Substitutions in a minibinder against a DUF385 domain-containing protein

A phenylalanine approached by two binder helices stood out at the modelled site on the target, a DUF385 domain-containing protein. It lay in a largely helical, hydrophobic stretch, followed by a more polar loop.

Target sequence: MRLTRKWFAVINPLMALALRSPLHFLFSDNIMLLTFTGRSSGRAYTTPVRYIRGNGAIRCFTSQRTRWWRNMIGGASVTLHVGGETKNCKAEAVFNDPKGIQPALDAYLRRFPQDAVYHNVRLNADRTPNTADLALAAYTAVLIRIEVG

Starting minibinder, 94 residues: SPEELRRRLRREALELAAKEGSPEVKRNLSREDLYYTYALGRLAKQAGREAFEGFKAFIADTVEVFRERGDEEKFKRAAAVLEFYFLAYRKLLQ

Backbone model:
């Protein structure tokens, strides 16, 4: 069984409190709160996610084994709490595109090698992602692209 | 009342820091840092041991990230948060 994030559901309230306080400095440059609407329930859900910035956009990754990303297939309005600010954005899930996902995941795991375990990607001795594992991970990873502004 | 609770928790956080906080806690955490870290300890007690340990591990990982980056100010502040979070949790179990 693959773990996407150990104790994630158990620690969500603690992370939310910290992210909404001056303690956001613990997370503000690489973890944000992402709020989205569940398409089946109509309810708002908030999840902490690690992210990267690039070219005026925010990107984060999850796995096809999780369920929350499905709410962003074809695009969805989301709210981000990032860097102490709240932003209304548009997010889109990219999945089943290993040629597009692999280089994005490679760059992500080079920045955040601690997340490699959640994608079943071993790290080489120099802490770069194992190439064969990364190629396999690209089939199951989900890239969430978020346009800011 | 919610306002009375907030005032009480602020006092308790300051008292705990003064009585049991290391020099690093006293030097590196503002009054707001102490209050919110104490509130996290209280929330962790309410949520149970697994939540406490999980968030403790998360802060510890963050401390290591700041140390590896050479961000001395954030490293010291994060390490102090980790210490005070543990003190608050332990205090609230008594």
């Amino acid at each position: 069984m693959r773990l996407t994030r150990k104790w994630f559901a158990v620690i969500n309230p603690l992370m939310a409190l910290a992210l909404r306080s001056p303690l956001h400095f613990l997370f503000s440059d690489n973890i944000m709160l992402l709020t989205f609407t569940g398409r089946s329930s109509g309810r708002a859900y908030t999840t902490p996610v690690r992210y990267i910035r690039g070219n005026g956009a925010i990107r984060c990754f999850t796995s096809q084994r999780t369920r929350w990303w499905r709410n962003m297939i074809g695009g969805a309005s989301v709210t981000l709490h990032v860097g102490g600010e709240t932003k209304n954005c548009k997010a889109e899930a990219v999945f089943n595109d290993p040629k597009g996902i692999q280089p994005a995941l490679d760059a992500y795991l080079r920045r955040f090698p601690q997340d490699a375990v959640y994608h079943n990607v071993r790290l080489n001795a120099d802490r770069t992602p194992n190439t064969a594992d990364l190629a396999l991970a690209a089939y199951t990873a989900v890239l969430i692209r978020i346009e800011v502004g | 009342s919610p306002e009375e609770l907030r005032r009480r928790l602020r006092r308790e956080a300051l008292e705990l820091a003064a009585k049991e906080g290391s020099p690093e806690v006293k030097r590196n955490l503002s009054r707001e840092d102490l209050y919110y870290t104490y509130a996290l300890g209280r929330l962790a007690k309410q949520a149970g041991r697994e939540a406490f340990e999980g968030f403790k591990a998360f802060i510890a990982d963050t401390v290591e990230v700041f140390r590896e980056r050479g961000d001395e100010e954030k490293f010291k502040r994060a390490a102090a948060v980790l210490e005070f979070y543990f003190l608050a949790y332990r205090k609230l179990l008594q």

In the starting design, binder helix 5 and the end of helix 4 met this phenylalanine, target F25, while helix 3 lay along target P13 to L23. Each trial modified the template, meaning the best design up to that point. All structures and outcomes were computed predictions, and none was measured in a laboratory.

Trial 1. L43W with R77Y appeared to impair predicted binding severely. In the template, binder L43 on helix 3 rested against target P13, L14 and L17. Binder R77 on helix 5 lay against target F25 and hydrogen-bonded to the backbone of target P22. The variant could not be placed reliably on the target, and the trial did not separate the two substitutions. Neither was kept.

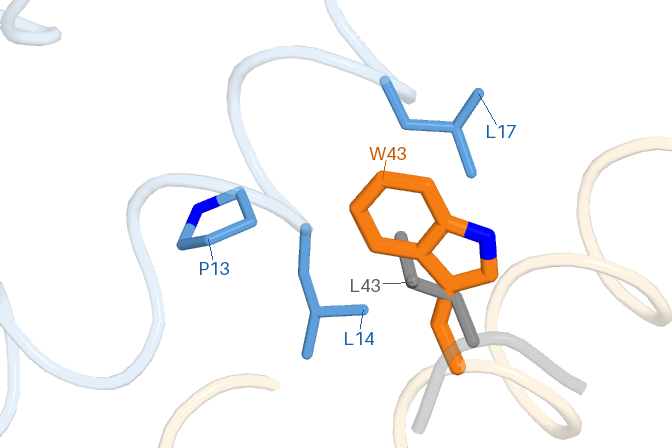
L43W near target P13, L14 and L17, with the old side chain gray, the new one orange and target residues blue. Here and below, any dashes link polar atoms that lie close in one sampled model; the text goes by what most predictions agree on, which may be fewer bonds.

Trial 2. R77E gave a large loss of predicted affinity and was discarded. No dependable binding mode emerged. Glutamate is shorter than arginine and cannot donate a hydrogen bond to a backbone carbonyl, so it probably forfeited the link to target P22.

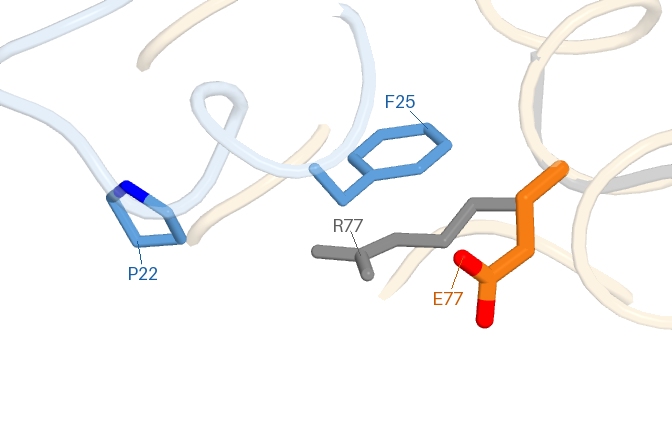
R77E overlaid on the earlier design's pose, with target P22 and F25.

Trial 3. With L40A and L43F, the variant was predicted to roughly match the template, which was retained. On helix 3, binder L40 had contacted target L14, L17 and A18, whereas alanine only grazed the leucines. Binder F43 held target P13 and L14 but not L17. Elsewhere, binder D33, A44 and K74 lost contacts, while F55 reached target A18 and F66 reached target S28, perhaps in compensation.

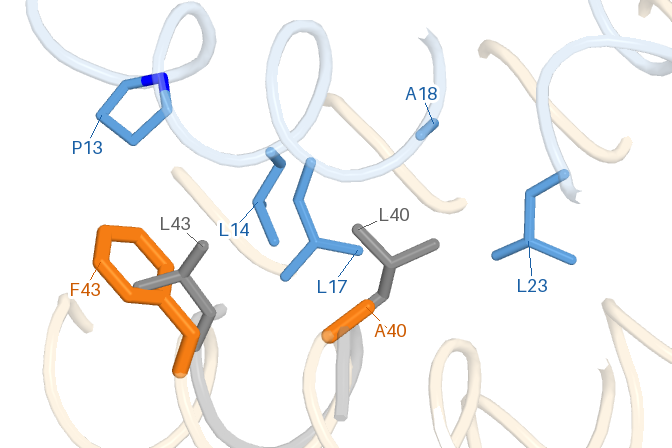
L43F and L40A with target P13, L14, L17, A18 and L23.

Trial 4. Introducing E32P and A60L raised predicted affinity, and both entered the template. Binder position 32 on helix 3 only brushed target P22 before and after, and position 60 on helix 4 had no stable target contact. Binder A51 gained target V10, while L43, A44 and K74 lost target L17, L14 and F25, respectively. These shifts did not clearly explain the gain.

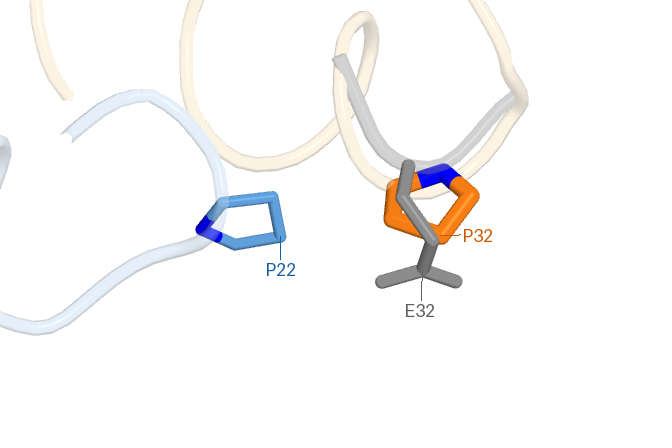
E32P beside target P22.

Trial 5. The computed effect of A47I was strongly unfavorable for binding, and alanine stayed. Binder A47 on helix 3 had no persistent target contact, yet the variant's position on the target became uncertain. The bulkier, branched side chain may have disturbed the packing of the binder's helices.

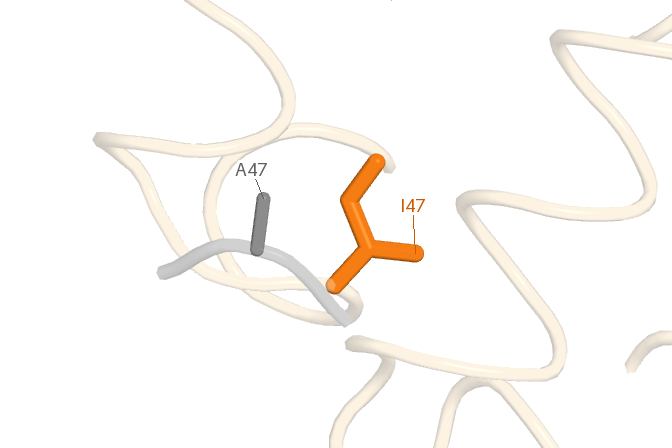
A47I overlaid on the earlier design's pose, with no target residue close enough to draw.

Trial 6. The modelled interaction of the D33I and V81R variant was far weaker than the template's, so both were dropped. Binder D33 on helix 3 had touched target L23, and V81 on helix 5 had met target F25. The variant yielded no reliable complex. A long, charged side chain at the F25 contact was a plausible cause, but neither substitution was tested alone.

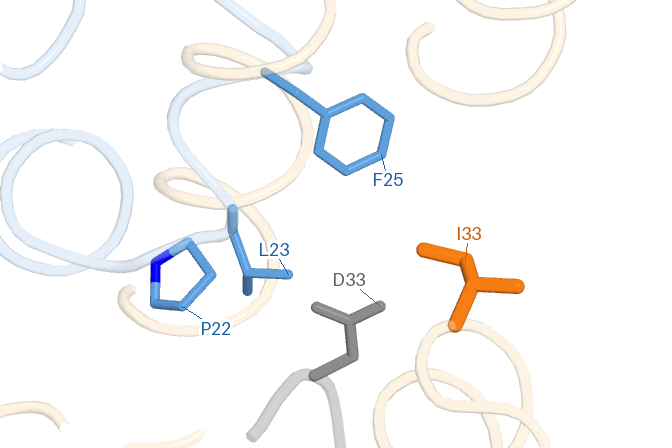
D33I overlaid on the earlier design's pose, with target P22, L23 and F25.

Trial 7. T62R appeared to weaken predicted binding, and the template was unchanged. Binder T62 on helix 4 had packed against target L26 and hydrogen-bonded to its backbone. Arginine kept the packing, lost the bond and came near target R50, where the like charges probably repelled. Neighboring contacts also shifted, with binder F55 losing target F27 and binder F58 exchanging target I31 for L26.

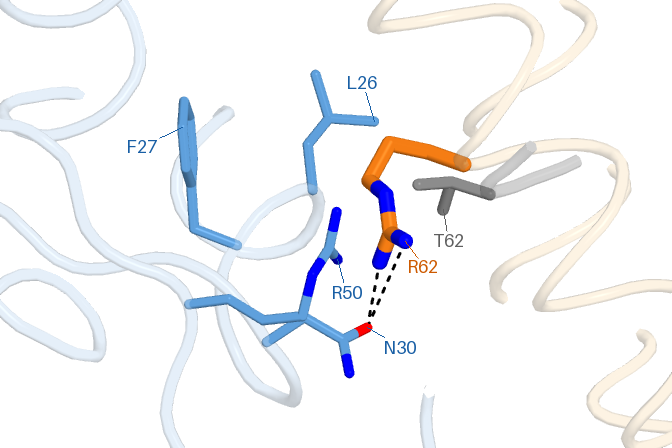
T62R with target L26, F27, N30 and R50.

Trial 8. F58L produced a gain in predicted affinity and was carried forward. Binder F58 on helix 4 had contacted target I11, M15, F27 and I31, of which leucine retained only F27. Binder L40 also lost target A18. Contacts alone did not account for the improvement, although the aromatic ring may have been too bulky for the helix to seat well.

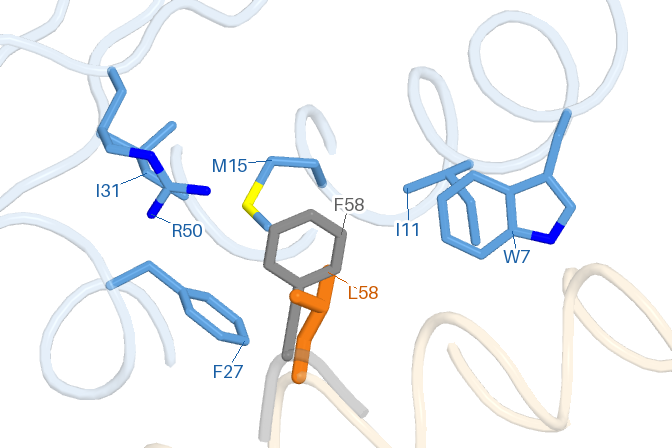
F58L with target W7, I11, M15, F27, I31 and R50.

Trial 9. With the reversion P32E, the binder was expected to bind about as well as the template, and proline remained. Either residue merely skimmed target P22. This suggested that A60L had supplied the gain in trial 4, possibly through helix stability or packing within the binder.

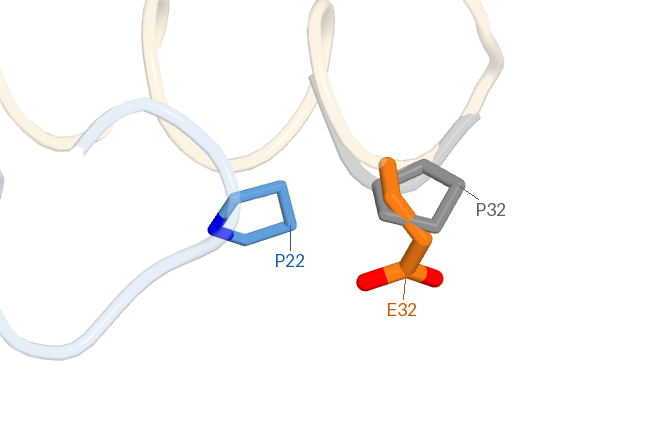
P32E beside target P22.

Trial 10. Introducing R77L sharply lowered predicted affinity, and arginine was retained. The complex was again poorly defined. Leucine could in principle cover target F25, but its side chain cannot hydrogen-bond to the target P22 backbone. Together with R77E, this implied that the position needed arginine's reach and donor groups.

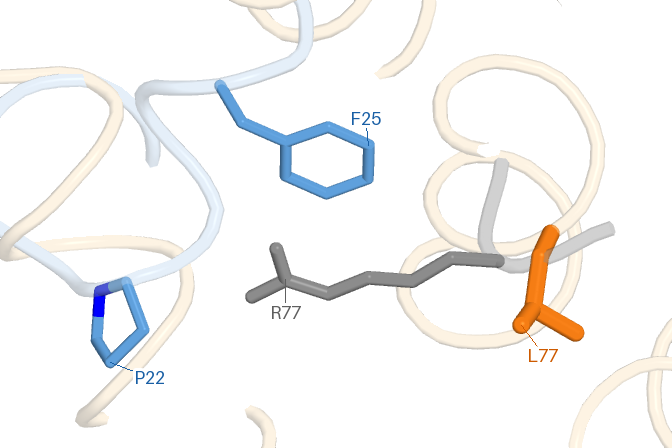
R77L overlaid on the earlier design's pose, with target P22 and F25.

Trial 11. The predicted effect of T62I on binding was highly unfavorable, and it was set aside. Isoleucine contacted target L26 and F27 but gave up threonine's hydrogen bond to the L26 backbone, and binder F55 lost target I11. Added hydrophobic contact apparently could not replace the polar bond.

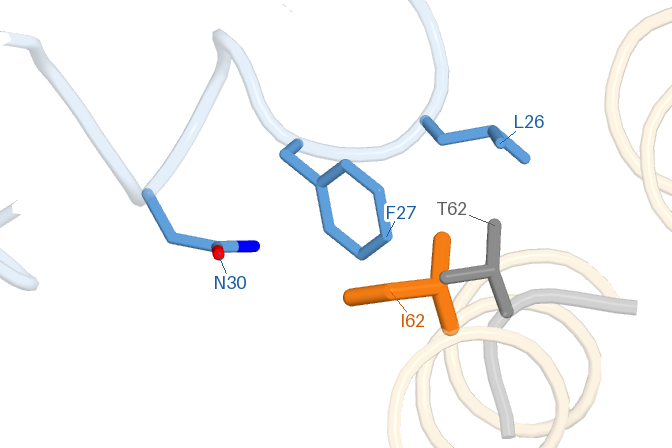
T62I with target L26, F27 and N30.

Trial 12. The Y36S variant lost much of the template's computed binding strength and was rejected. Binder Y36 on helix 3 had spread across target S21, P22 and L23. With serine, no trustworthy placement was found, probably because so small a side chain could not cover the surface that the ring had occupied.

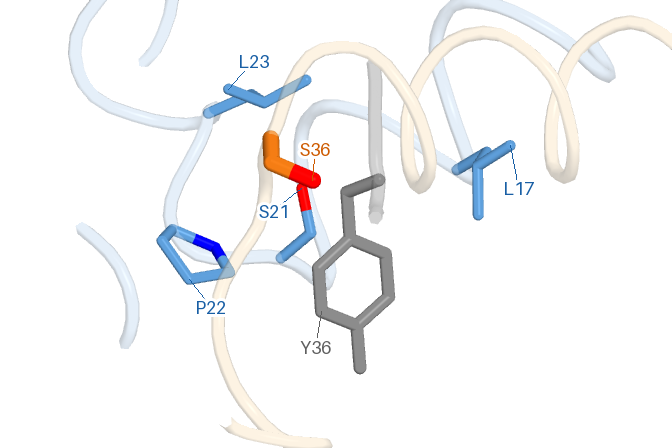
Y36S overlaid on the earlier design's pose, with target L17, S21, P22 and L23.

Trial 13. D33R with T37K appeared to damage modelled binding greatly, and neither was adopted. On helix 3, binder D33 had lightly touched target P22 and L23, and binder T37 had grazed L23. The variant had no well-defined bound arrangement. Long, positive side chains may have suited this nonpolar patch poorly, but their separate effects were unresolved.

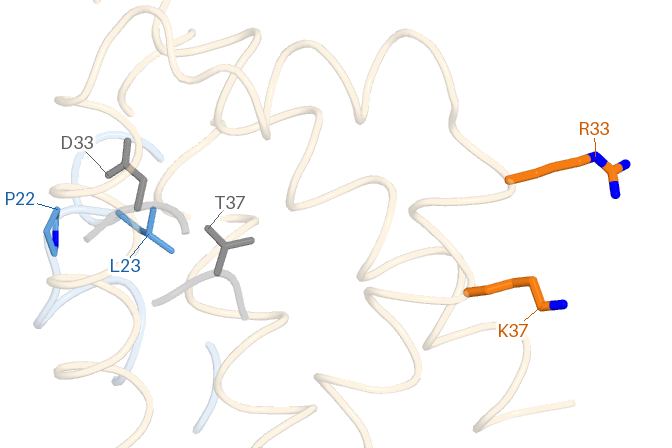
D33R and T37K overlaid on the earlier design's pose, with target P22 and L23.

Trial 14. T62R, applied to the current template, gave a predicted affinity gain and was kept. This time arginine preserved the hydrogen bond to the target L26 backbone, lay against target L26 and F27, and formed a salt bridge with target D29. Binder F66 gained target L26, and binder K74 regained target F25. The template differed from that of trial 7 only by F58L, so the smaller neighbor, one helical turn away, may have let arginine settle differently.

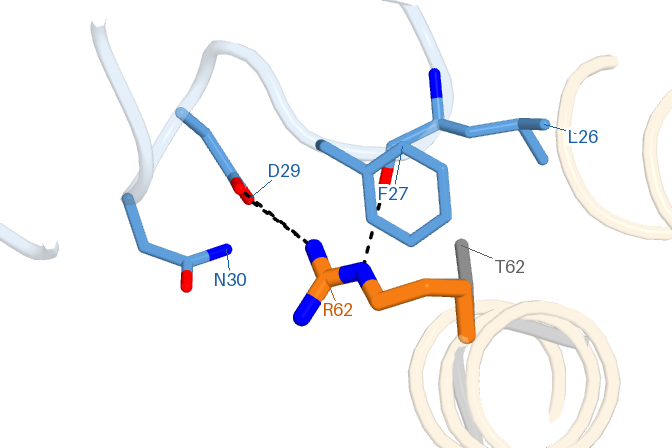
T62R with target L26, F27, D29 and N30.

Trial 15. A binder carrying L5E was predicted to bind about as well as the template, which stayed in place. Position 5 lay on binder helix 1, where neither leucine nor glutamate made lasting contact with the target.

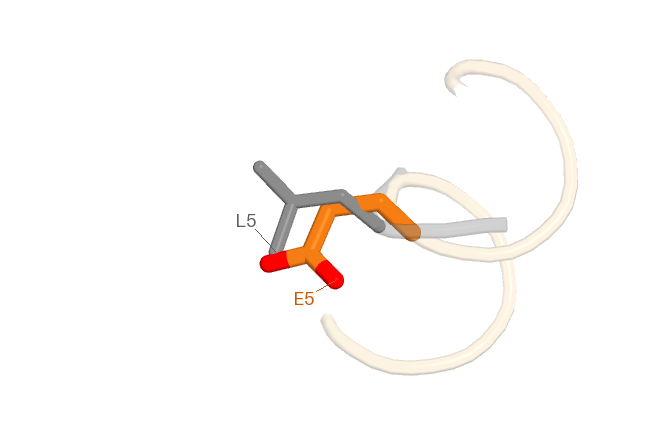
L5E, with no target residue close enough to draw.

Trial 16. Introducing F55H lowered predicted affinity, so phenylalanine was kept. Binder F55 on helix 4 had nestled among target I11, L14, M15 and F27, whereas histidine reached only I11 and L14. The smaller, more polar ring probably fitted this hydrophobic cluster less well.

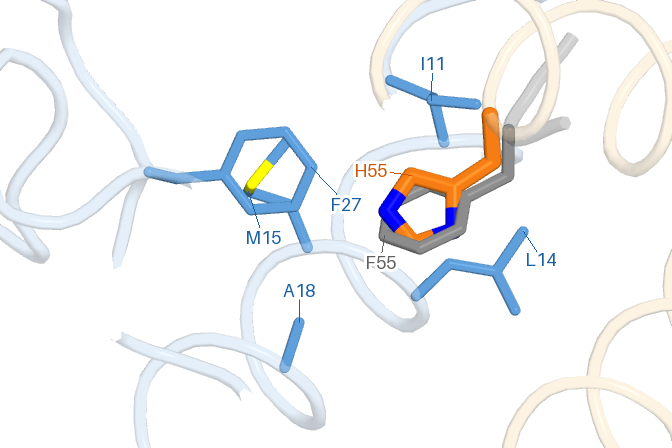
F55H with target I11, L14, M15, A18 and F27.

Trial 17. The computed effect of R69H on binding was roughly neutral, and it was not adopted. Binder R69 on helix 4 had formed a salt bridge with target D29, while histidine made no consistent target contact. That bridge seemed dispensable, perhaps because binder R62 also paired with D29.

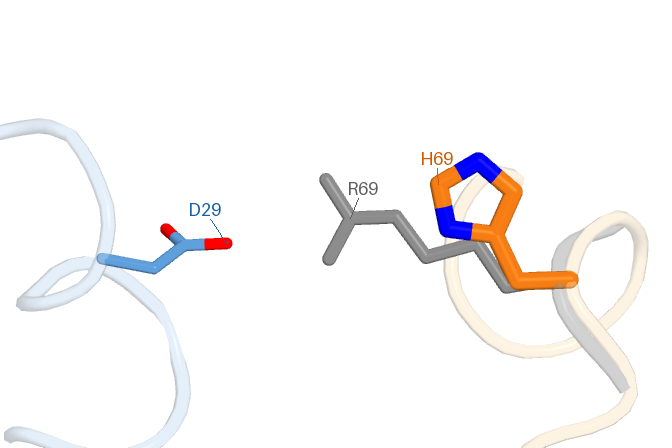
R69H with target D29.

Trial 18. The L58A variant approximately kept the predicted binding strength of the template, which was left as it was. Alanine still touched target F27, although binder L40 lost target L23. As in trial 8, binder position 58 seemed not to need a large side chain.

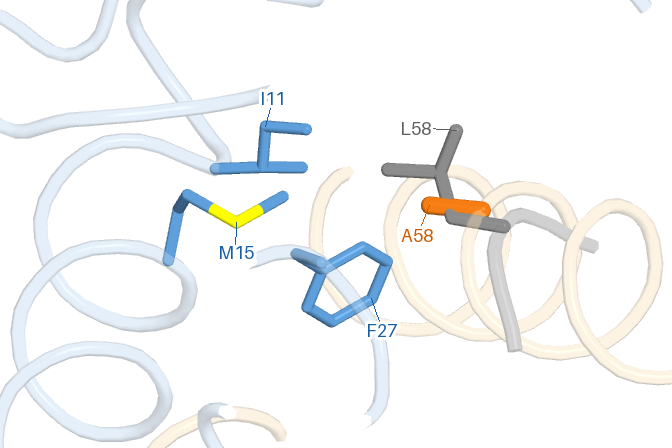
L58A with target I11, M15 and F27.

The best design overall was that of trial 14, carrying E32P, F58L, A60L and T62R. It was predicted to bind far better than the starting design, and its interface was modelled with confidence.

Final sequence: SPEELRRRLRREALELAAKEGSPEVKRNLSRPDLYYTYALGRLAKQAGREAFEGFKALILDRVEVFRERGDEEKFKRAAAVLEFYFLAYRKLLQ

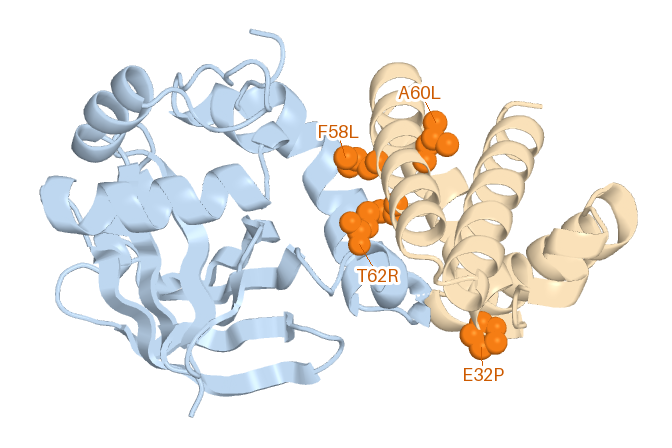
The final complex, with the target pale blue, the binder pale orange and side chains that differ from the start as orange spheres.

Against this target, the predictions favored broad hydrophobic coverage anchored by hydrogen bonds to the target backbone. Large aromatic side chains were preferred at binder position 36, over target S21 to L23, and at position 55, among target I11, L14, M15 and F27. Arginine was favored at binder position 77, where it bonded to target P22 and joined binder F66, K74, A78 and V81 around target F25. Binder position 62 fared best with a side chain that bonded to the target L26 backbone. Arginine there also reached target D29, but it helped with leucine at binder position 58 and hurt with phenylalanine. Leucine at binder position 60 probably contributed indirectly.

The predictions tolerated the substitutions tried at binder positions 5, 32 and 69, as well as L58A and the L40A and L43F pair. They disfavored removing the hydrogen-bond donor at 62 or 77, placing smaller, more polar residues at 36 or 55, and enlarging A47 to isoleucine. Positive charges added beside target L23 or F25 also warranted caution, although that evidence came only from paired substitutions.